Interviewer: The target is a lipocalin-like domain-containing protein from Emcibacteraceae.

Target sequence: MAAREKLIGTWKLVSWEISYSPDGAVTCPFGQNPEGILIYSPDGYMSANISQADRSRFNSASVRKASEVEKCMAFESNFSYAGPFTIEGDHVVHRVDHSLNPMMVGTIQRRHMEFIDRSLVLSASETLGEKSRRHRLHWVKAEPNHD

Starting minibinder: GSERVIRQARALLERAMEEAEIAASSGGDSSSSSFSSFYSFDFLRNFLRDLRKFLEEYGIKDPDFLEFLKRIEKRLQ

This is the structural model for those sequences.
Amino acid sequence: MAAREKLIGTWKLVSWEISYSPDGAVTCPFGQNPEGILIYSPDGYMSANISQADRSRFNSASVRKASEVEKCMAFESNFSYAGPFTIEGDHVVHRVDHSLNPMMVGTIQRRHMEFIDRSLVLSASETLGEKSRRHRLHWVKAEPNHD
Amino acid sequence: GSERVIRQARALLERAMEEAEIAASSGGDSSSSSFSSFYSFDFLRNFLRDLRKFLEEYGIKDPDFLEFLKRIEKRLQ
Repeated sequence: MAAREKLIGTWKLVSWEISYSPDGAVTCPFGQNPEGILIYSPDGYMSANISQADRSRFNSASVRKASEVEKCMAFESNFSYAGPFTIEGDHVVHRVDHSLNPMMVGTIQRRHMEFIDRSLVLSASETLGEKSRRHRLHWVKAEPNHD
Repeated sequence: GSERVIRQARALLERAMEEAEIAASSGGDSSSSSFSSFYSFDFLRNFLRDLRKFLEEYGIKDPDFLEFLKRIEKRLQ
């Protein structure tokens, strides 16, 4: 089955880990139990929405009255973007048309794909001076949602 | 409630501090990021300032959390 056909559908997030090289540190940006949904549509678009579990509600009933720190915590606990995708070998390429983080809009996000049974691991590496870090997001195919 | 806000703020500060220390030991800058930049010590200082204002405004005086904040602030000096 071609990689595109395997991608199409809905995925649920299992984990998000960052490993650092060469020192070997591992962190989890959204903790041990992140939540998320990733959708690849047949017409070539994707959407990802990832959150920390158990996000605090704002202290005010009105969202517009939330403090700066509450808005900061809300922003720092969600990661989302959407746009078209293409496939280049063992990578999926996302063009970011929309995002919670405006600095991501207009960027190209390349992710290595590893398919293992009903799992998909999407990963990307970046350099930081003499160190590098590798993001690994583990997804599982969602069960059909009927009715 | 105040308990959920405290828990979320503590979790953010713990992760941000760990990540900022990693970034500082590596030179601190990234030319591009697939997800976001590292948290910086400047981010932490600004967040703590705003967090303290929030705690005062809403009368949150949890002594264990305030002691935790003092420890973080000391590490940022």

Designer: Every structure and binding outcome here is computed rather than measured.

Interviewer: Is the Q8M+A9S+I22A mutant going to bind the target worse?

Designer: In the binder's first helix, Q8 hydrogen-bonds to target S56 and rests against M73, A9 grazes M73, and I22 meets Y20. Yes, predicted binding is worse. M8 lies against target Q52 and R55 instead, S9 changes little, and A22 keeps Y20 while adding a backbone hydrogen bond to K131. The smaller alanine may cover Y20 less well, but its effect isn't isolated.

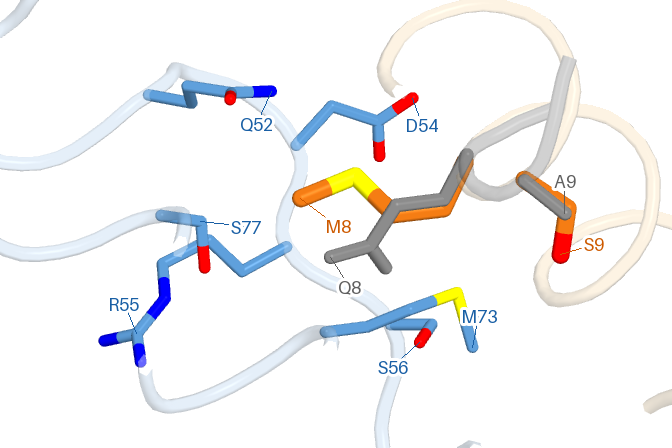
Binder Q8M+A9S near target Q52, R55, S56 and M73, with old side chains gray, new ones orange and target residues blue. Here and below, any dashes link polar atoms that lie close in one sampled model; the text goes by what most predictions agree on, which may be fewer bonds.

Interviewer: Would you expect Y39R+F47Y to loosen the binder's hold?

Designer: Binder loop residue Y39 leans on target E76 and hydrogen-bonds to it, while F47, in the second helix, covers target V69, C72 and M73. Yes, the modelled hold loosens. R39 makes a salt bridge with E76, but Y47 loses M73, and binder E19 loses its bridge to target R133. One new charge pair apparently cannot repay those losses.

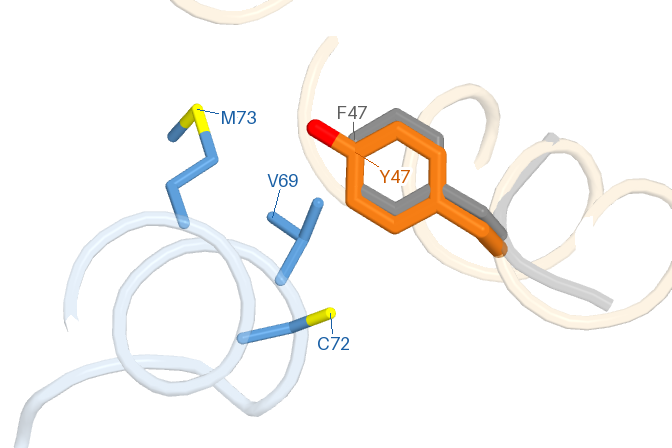
Binder F47Y beside target V69, C72 and M73.

Interviewer: Briefly, D29I+F54N and binding?

Designer: Binder loop residue D29 skims target L128 and G129, and F54, in the second helix, sits against V69 and E70. The pair is predicted to impair binding. I29 finds no lasting partner and N54 only brushes V69, so losing the ring's packing is a plausible cause.

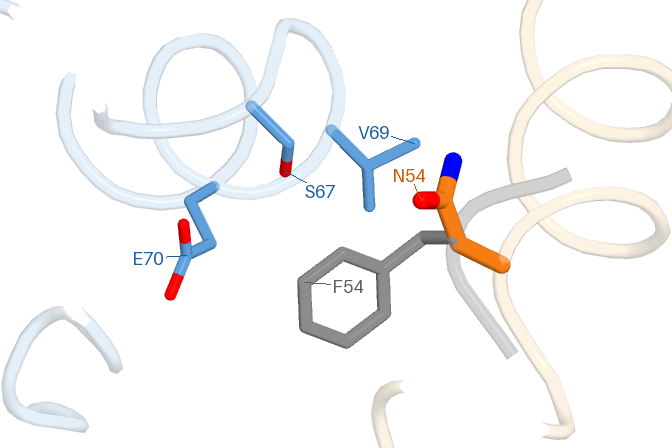
Binder F54N beside target S67, V69 and E70.

Interviewer: What is the expected outcome of Q8S+F54Y relative to the best design so far?

Designer: That is still the starting binder, with Q8 on target S56 and M73, and F54 on V69 and E70. Predicted binding improves, and both substitutions carry forward. Y54 keeps the ring's contacts, reaches target S67 and hydrogen-bonds to N59 and E70. S8 makes only faint contact, and binder R7 loses its salt bridge to target D54. The added hydroxyl seems the likelier benefit, though the two substitutions aren't separated.

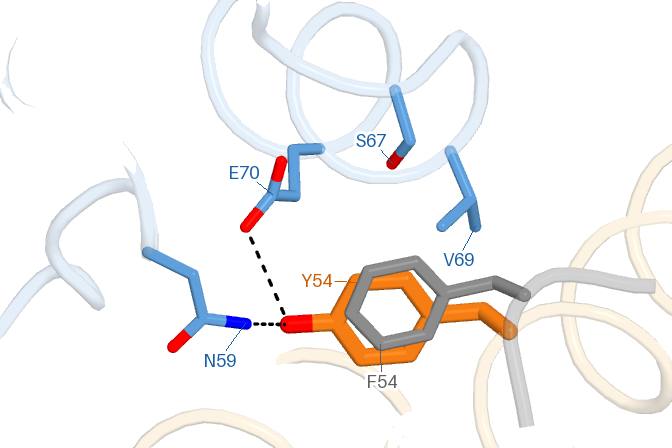
Binder F54Y among target N59, S67, V69 and E70.

Interviewer: How does R15T+S26N+S30P change affinity?

Designer: Binder R15, in the first helix, hydrogen-bonds to target Q52 and the backbones of P29 and E76, and lies along P29 and F30. Binder S26 meets target L128 and K131, and S30 meets L128. Predicted affinity falls. T15 just grazes target C28 and P29, N26 loses L128, and P30 keeps it. Threonine is probably too short to replace arginine's network.

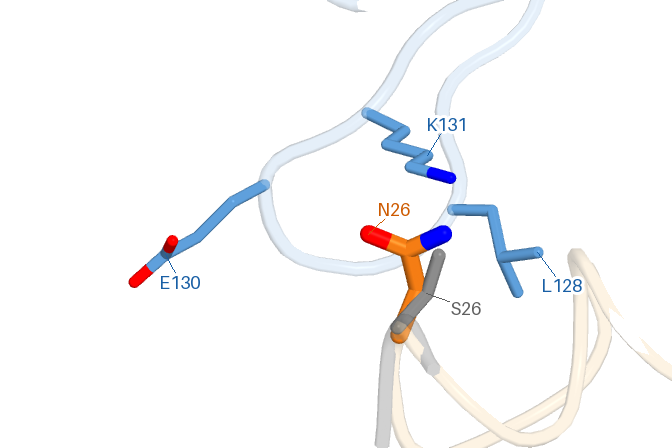
Binder S26N near target L128, E130 and K131.

Interviewer: Is E18Q+F38E+F47H going to bind worse?

Designer: Binder E18 touches target T27, loop residue F38 nestles against Y20, L128 and R133, and F47 covers V69, C72 and M73. Yes, far worse in the prediction. Q18 keeps T27, but E38 has no stable contact and H47 scarcely reaches C72. Replacing two hydrophobic rings with polar groups likely strips packing from two patches at once.

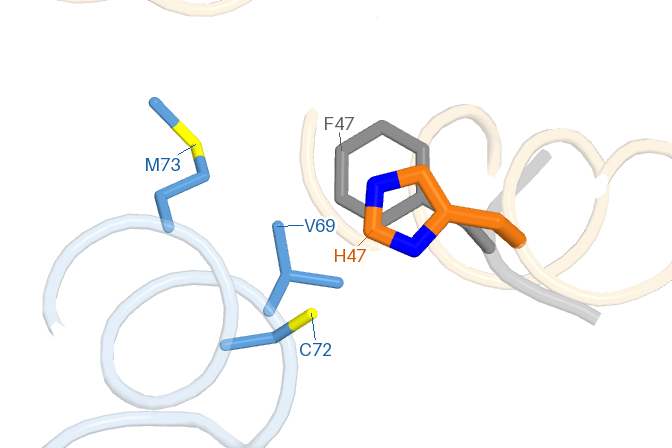
Binder F47H beside target V69, C72 and M73.

Interviewer: Would you expect R4M+L12T+E18K to loosen the hold?

Designer: Along the binder's first helix, R4 forms a salt bridge with target D54, hydrogen-bonds to the R55 backbone and touches S56. Binder L12 meets target E76, and E18 meets T27. Yes, the predicted hold loosens greatly. M4 retains only packing on D54 and S56, T12 leaves E76 and hardly reaches M73, and K18 keeps T27. Lost polar bonds, reduced packing at position 12 and the charge reversal could each contribute.

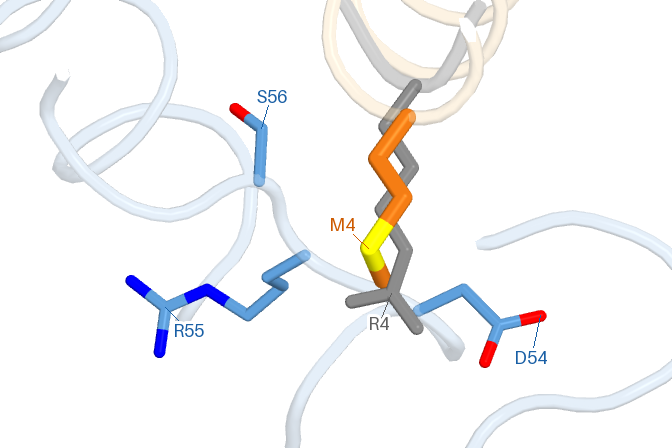
Binder R4M near target D54, R55 and S56.

Interviewer: In short, L12M+G28S and binding?

Designer: Binder L12 rests on target E76, and loop residue G28 skims L128. Computed binding is much impaired. M12 touches more of the target, spanning C72, M73 and E76, while S28 has no steady partner. However, binder R15, S26 and F38 lose contact with target F30, K131 and R133, respectively. The loop may need glycine's flexibility, or methionine may shift the helix; the contacts don't settle it.

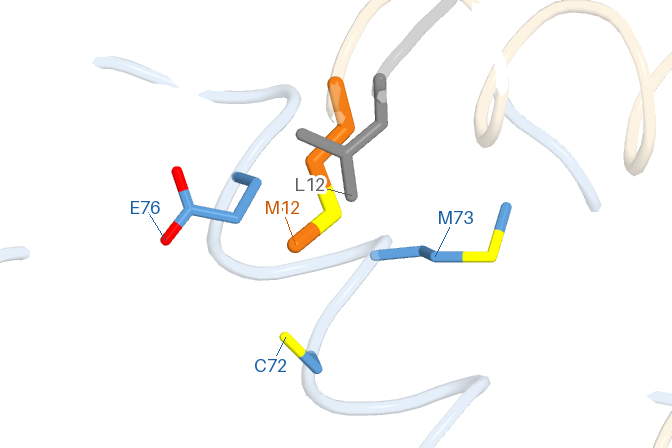
Binder L12M beside target C72, M73 and E76.

Interviewer: How should R4Y+Y54K compare with the best design so far?

Designer: Binder R4 engages target D54, R55 and S56, while binder Y54 hydrogen-bonds to N59 and E70 and covers S67 and V69. Binding is expected to be far weaker. Y4 keeps only S56. K54 still touches S67 and V69 but loses both hydrogen bonds, with no salt bridge to E70. Binder Y58 picks up a bond to E70, apparently too little to compensate.

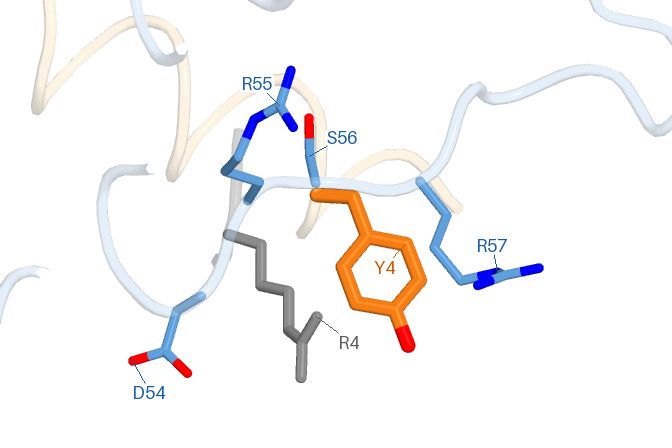
Binder R4Y near target D54, R55, S56 and R57.

Interviewer: What does Y39W+L51M do to affinity?

Designer: Binder Y39 hydrogen-bonds to target E76, and L51, in the second helix, touches V69. Modelled affinity drops. W39 lies against C72 and E76 without the hydrogen bond, and M51 keeps V69. The binder's first helix gains contacts near its start but loses others with target T27 and K131. Tyrosine's hydroxyl may suit E76 better than extra bulk does.

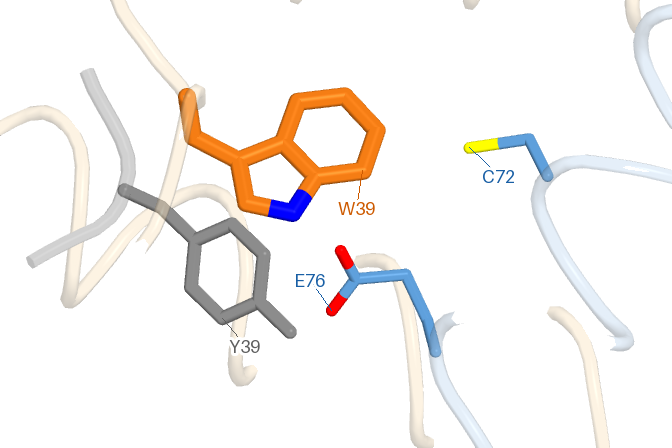
Binder Y39W beside target C72 and E76.

Interviewer: Will F38Y+F43Y bind the target worse?

Designer: Binder F38 contacts target Y20, L128 and R133, and F43, in the second helix, touches C72. Yes, it is predicted to bind far worse. Y43 keeps C72 and adds a hydrogen bond to target E76, but Y38 merely brushes L128. The site around position 38 may have no comfortable place for a hydroxyl.

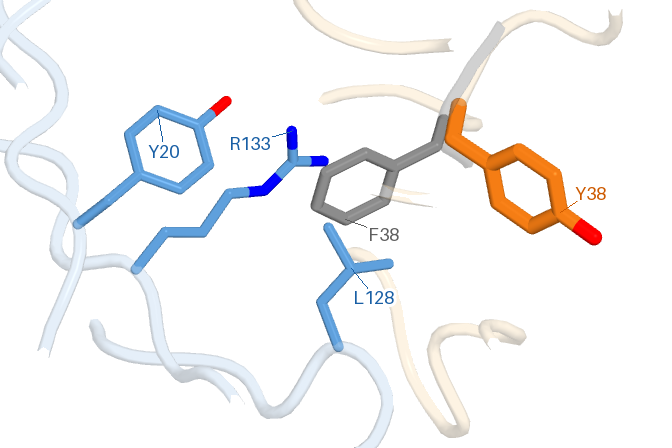
Binder F38Y near target Y20, L128 and R133.

Interviewer: Would R15S+F35W loosen the hold?

Designer: Binder R15 links target P29, F30, Q52 and E76, while loop residue F35 sits among W16, F79, R111, H135 and L137. Yes, the computed hold loosens. S15 loses the hydrogen bonds, as threonine does. W35 gains one to H135 but gives up W16. The missing arginine could explain the result, so tryptophan's own effect is uncertain.

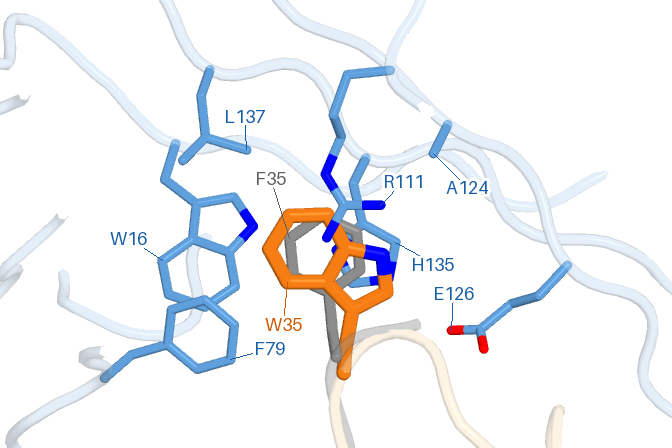
Binder F35W among target W16, F79, R111, H135 and L137.

Interviewer: Briefly, F38L+F43Y and binding?

Designer: Again binder F38 starts on target Y20, L128 and R133, and F43 on C72. Predicted binding is impaired. L38 holds only L128, and Y43 trades C72 for a hydrogen bond to target E76. The loss is smaller than with F38Y+F43Y, which differs only at position 38. In that setting leucine is better tolerated than tyrosine, probably because it preserves some hydrophobic packing.

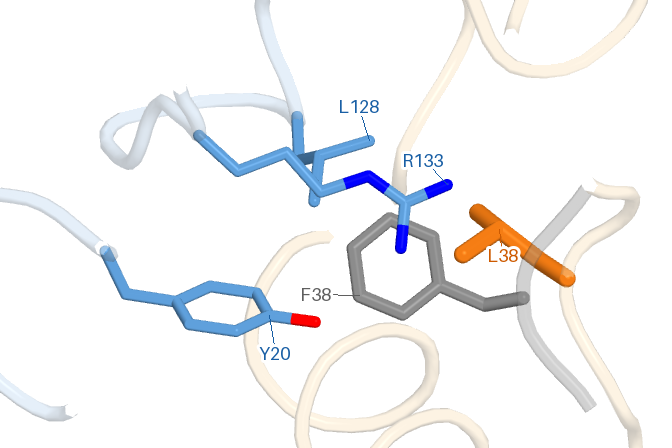
Binder F38L near target Y20, L128 and R133.

Interviewer: What is the expected outcome of R4Q+E18N+S36G relative to the best design so far?

Designer: Binder R4 engages target D54, R55 and S56, E18 touches T27, and the backbone of loop residue S36 hydrogen-bonds to R133. Predicted binding improves, and all three carry forward. Q4 keeps only S56, while N18 and G36 make glancing contacts, so the contacts don't explain the gain. Glycine might ease the loop's shape, but that is conjecture. The salt bridge to target D54 is evidently dispensable here, so its loss alone is a weak explanation for the earlier position 4 mutants.

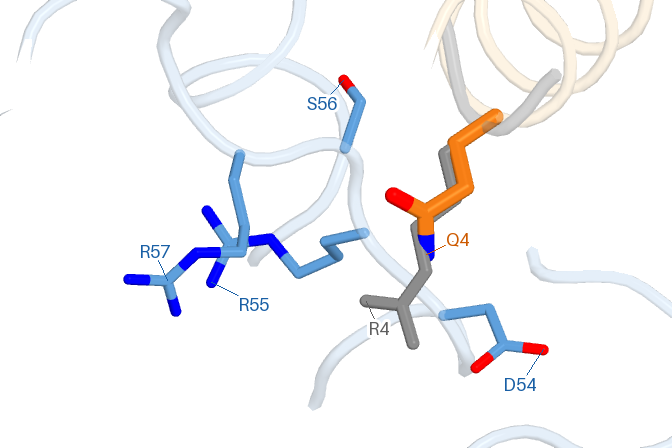
Binder R4Q near target D54, R55, S56 and R57.

Interviewer: How does S8Q+R15T+S34P change affinity?

Designer: Binder S8 grazes target D54, S56 and M73, R15 bonds to P29, Q52 and E76, and the backbone of loop residue S34 bonds to R111. It lowers predicted affinity. Q8 regains a hydrogen bond to the S56 backbone, and P34 keeps the R111 bond while packing against target A124 and E126. T15 again loses arginine's network, which plausibly outweighs those additions.

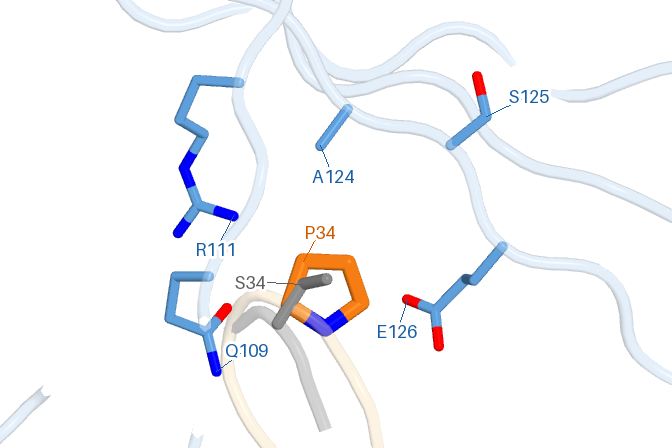
Binder S34P near target R111, A124 and E126.

Interviewer: Is I22M+S34P going to bind worse?

Designer: Binder I22 rests on target Y20, and S34 has its backbone bond to R111. Yes, modelled binding is worse. M22 keeps Y20 and reaches target K131, while P34 touches E126 but lacks the R111 bond. Proline keeps that bond in the previous mutant, so it doesn't always break it. Its rigidity may still suit this loop poorly, though methionine could share the blame.

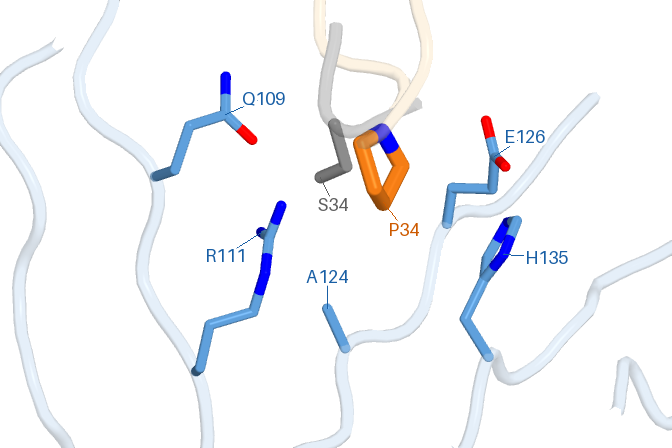
Binder S34P near target R111, E126 and H135.

Interviewer: Would you expect D29S+S33H to loosen the hold?

Designer: In the binder's loop, D29 skims target T127, L128 and G129, and S33 skims M104, Q109 and E126. No, the predicted hold is about unchanged, and neither substitution is kept. Both new side chains also make only light contact, suggesting these positions contribute little.

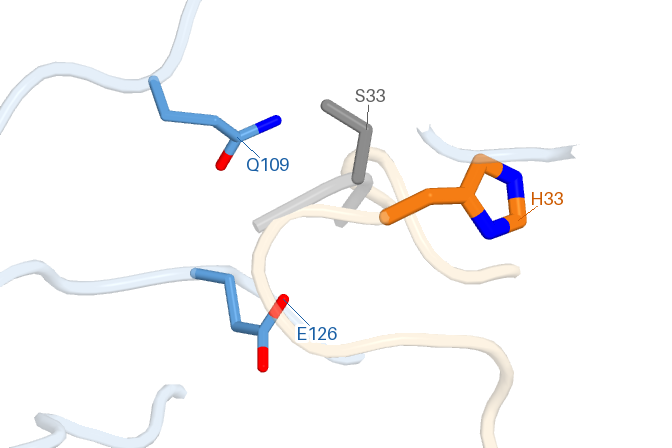
Binder S33H near target Q109 and E126.

Interviewer: In short, S33N+S34D and binding?

Designer: Binder S33 lightly touches target M104, Q109 and E126, and S34 bonds through its backbone to R111. There is essentially no predicted effect, so the best design so far stays. N33 remains peripheral, and D34 replaces the backbone bond with a salt bridge to R111, perhaps an even exchange.

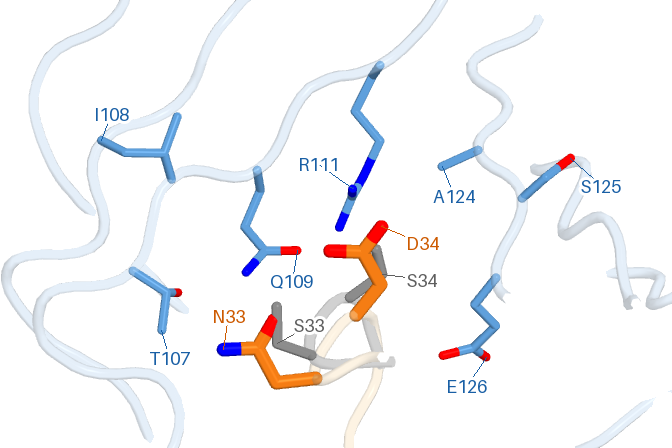
Binder S33N+S34D near target T107, Q109, R111 and E126.

Interviewer: Which design is best overall?

Designer: The one carrying R4Q+Q8S+E18N+S36G+F54Y. It is predicted to bind far better than the start, and its interface is modelled with confidence.

Final sequence: GSEQVIRSARALLERAMNEAEIAASSGGDSSSSSFGSFYSFDFLRNFLRDLRKYLEEYGIKDPDFLEFLKRIEKRLQ

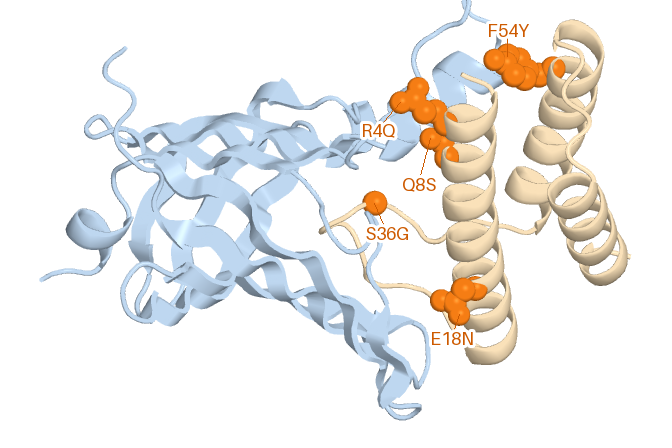
The whole final complex, with the target pale blue, the binder pale orange and side chains that differ from the start as orange spheres.

Interviewer: What does this target want from a binder?

Designer: The predictions favor phenylalanines in the binder's loop, with F35 among target W16, F79, R111, H135 and L137, and F38 against L128 and R133. They favor hydrophobic binder residues F43, F47 and L51 over target V69, C72 and M73. Tyrosine fits where its hydroxyl has partners and its ring stays packed: binder Y39 at target E76, and Y54 at N59 and E70. In the first helix, they favor keeping L12, I22 and the long, hydrogen-bonding R15, while the best design has polar, uncharged residues at 4, 8 and 18, along with glycine at loop position 36.

They disfavor short side chains at binder position 15, polar groups at 38 and 47, loss of the ring at 54, and possibly proline at 34. Positions 29 and 33 look more tolerant. Because the substitutions come in groups, these preferences are inferences, and an added contact does not by itself mean better predicted binding.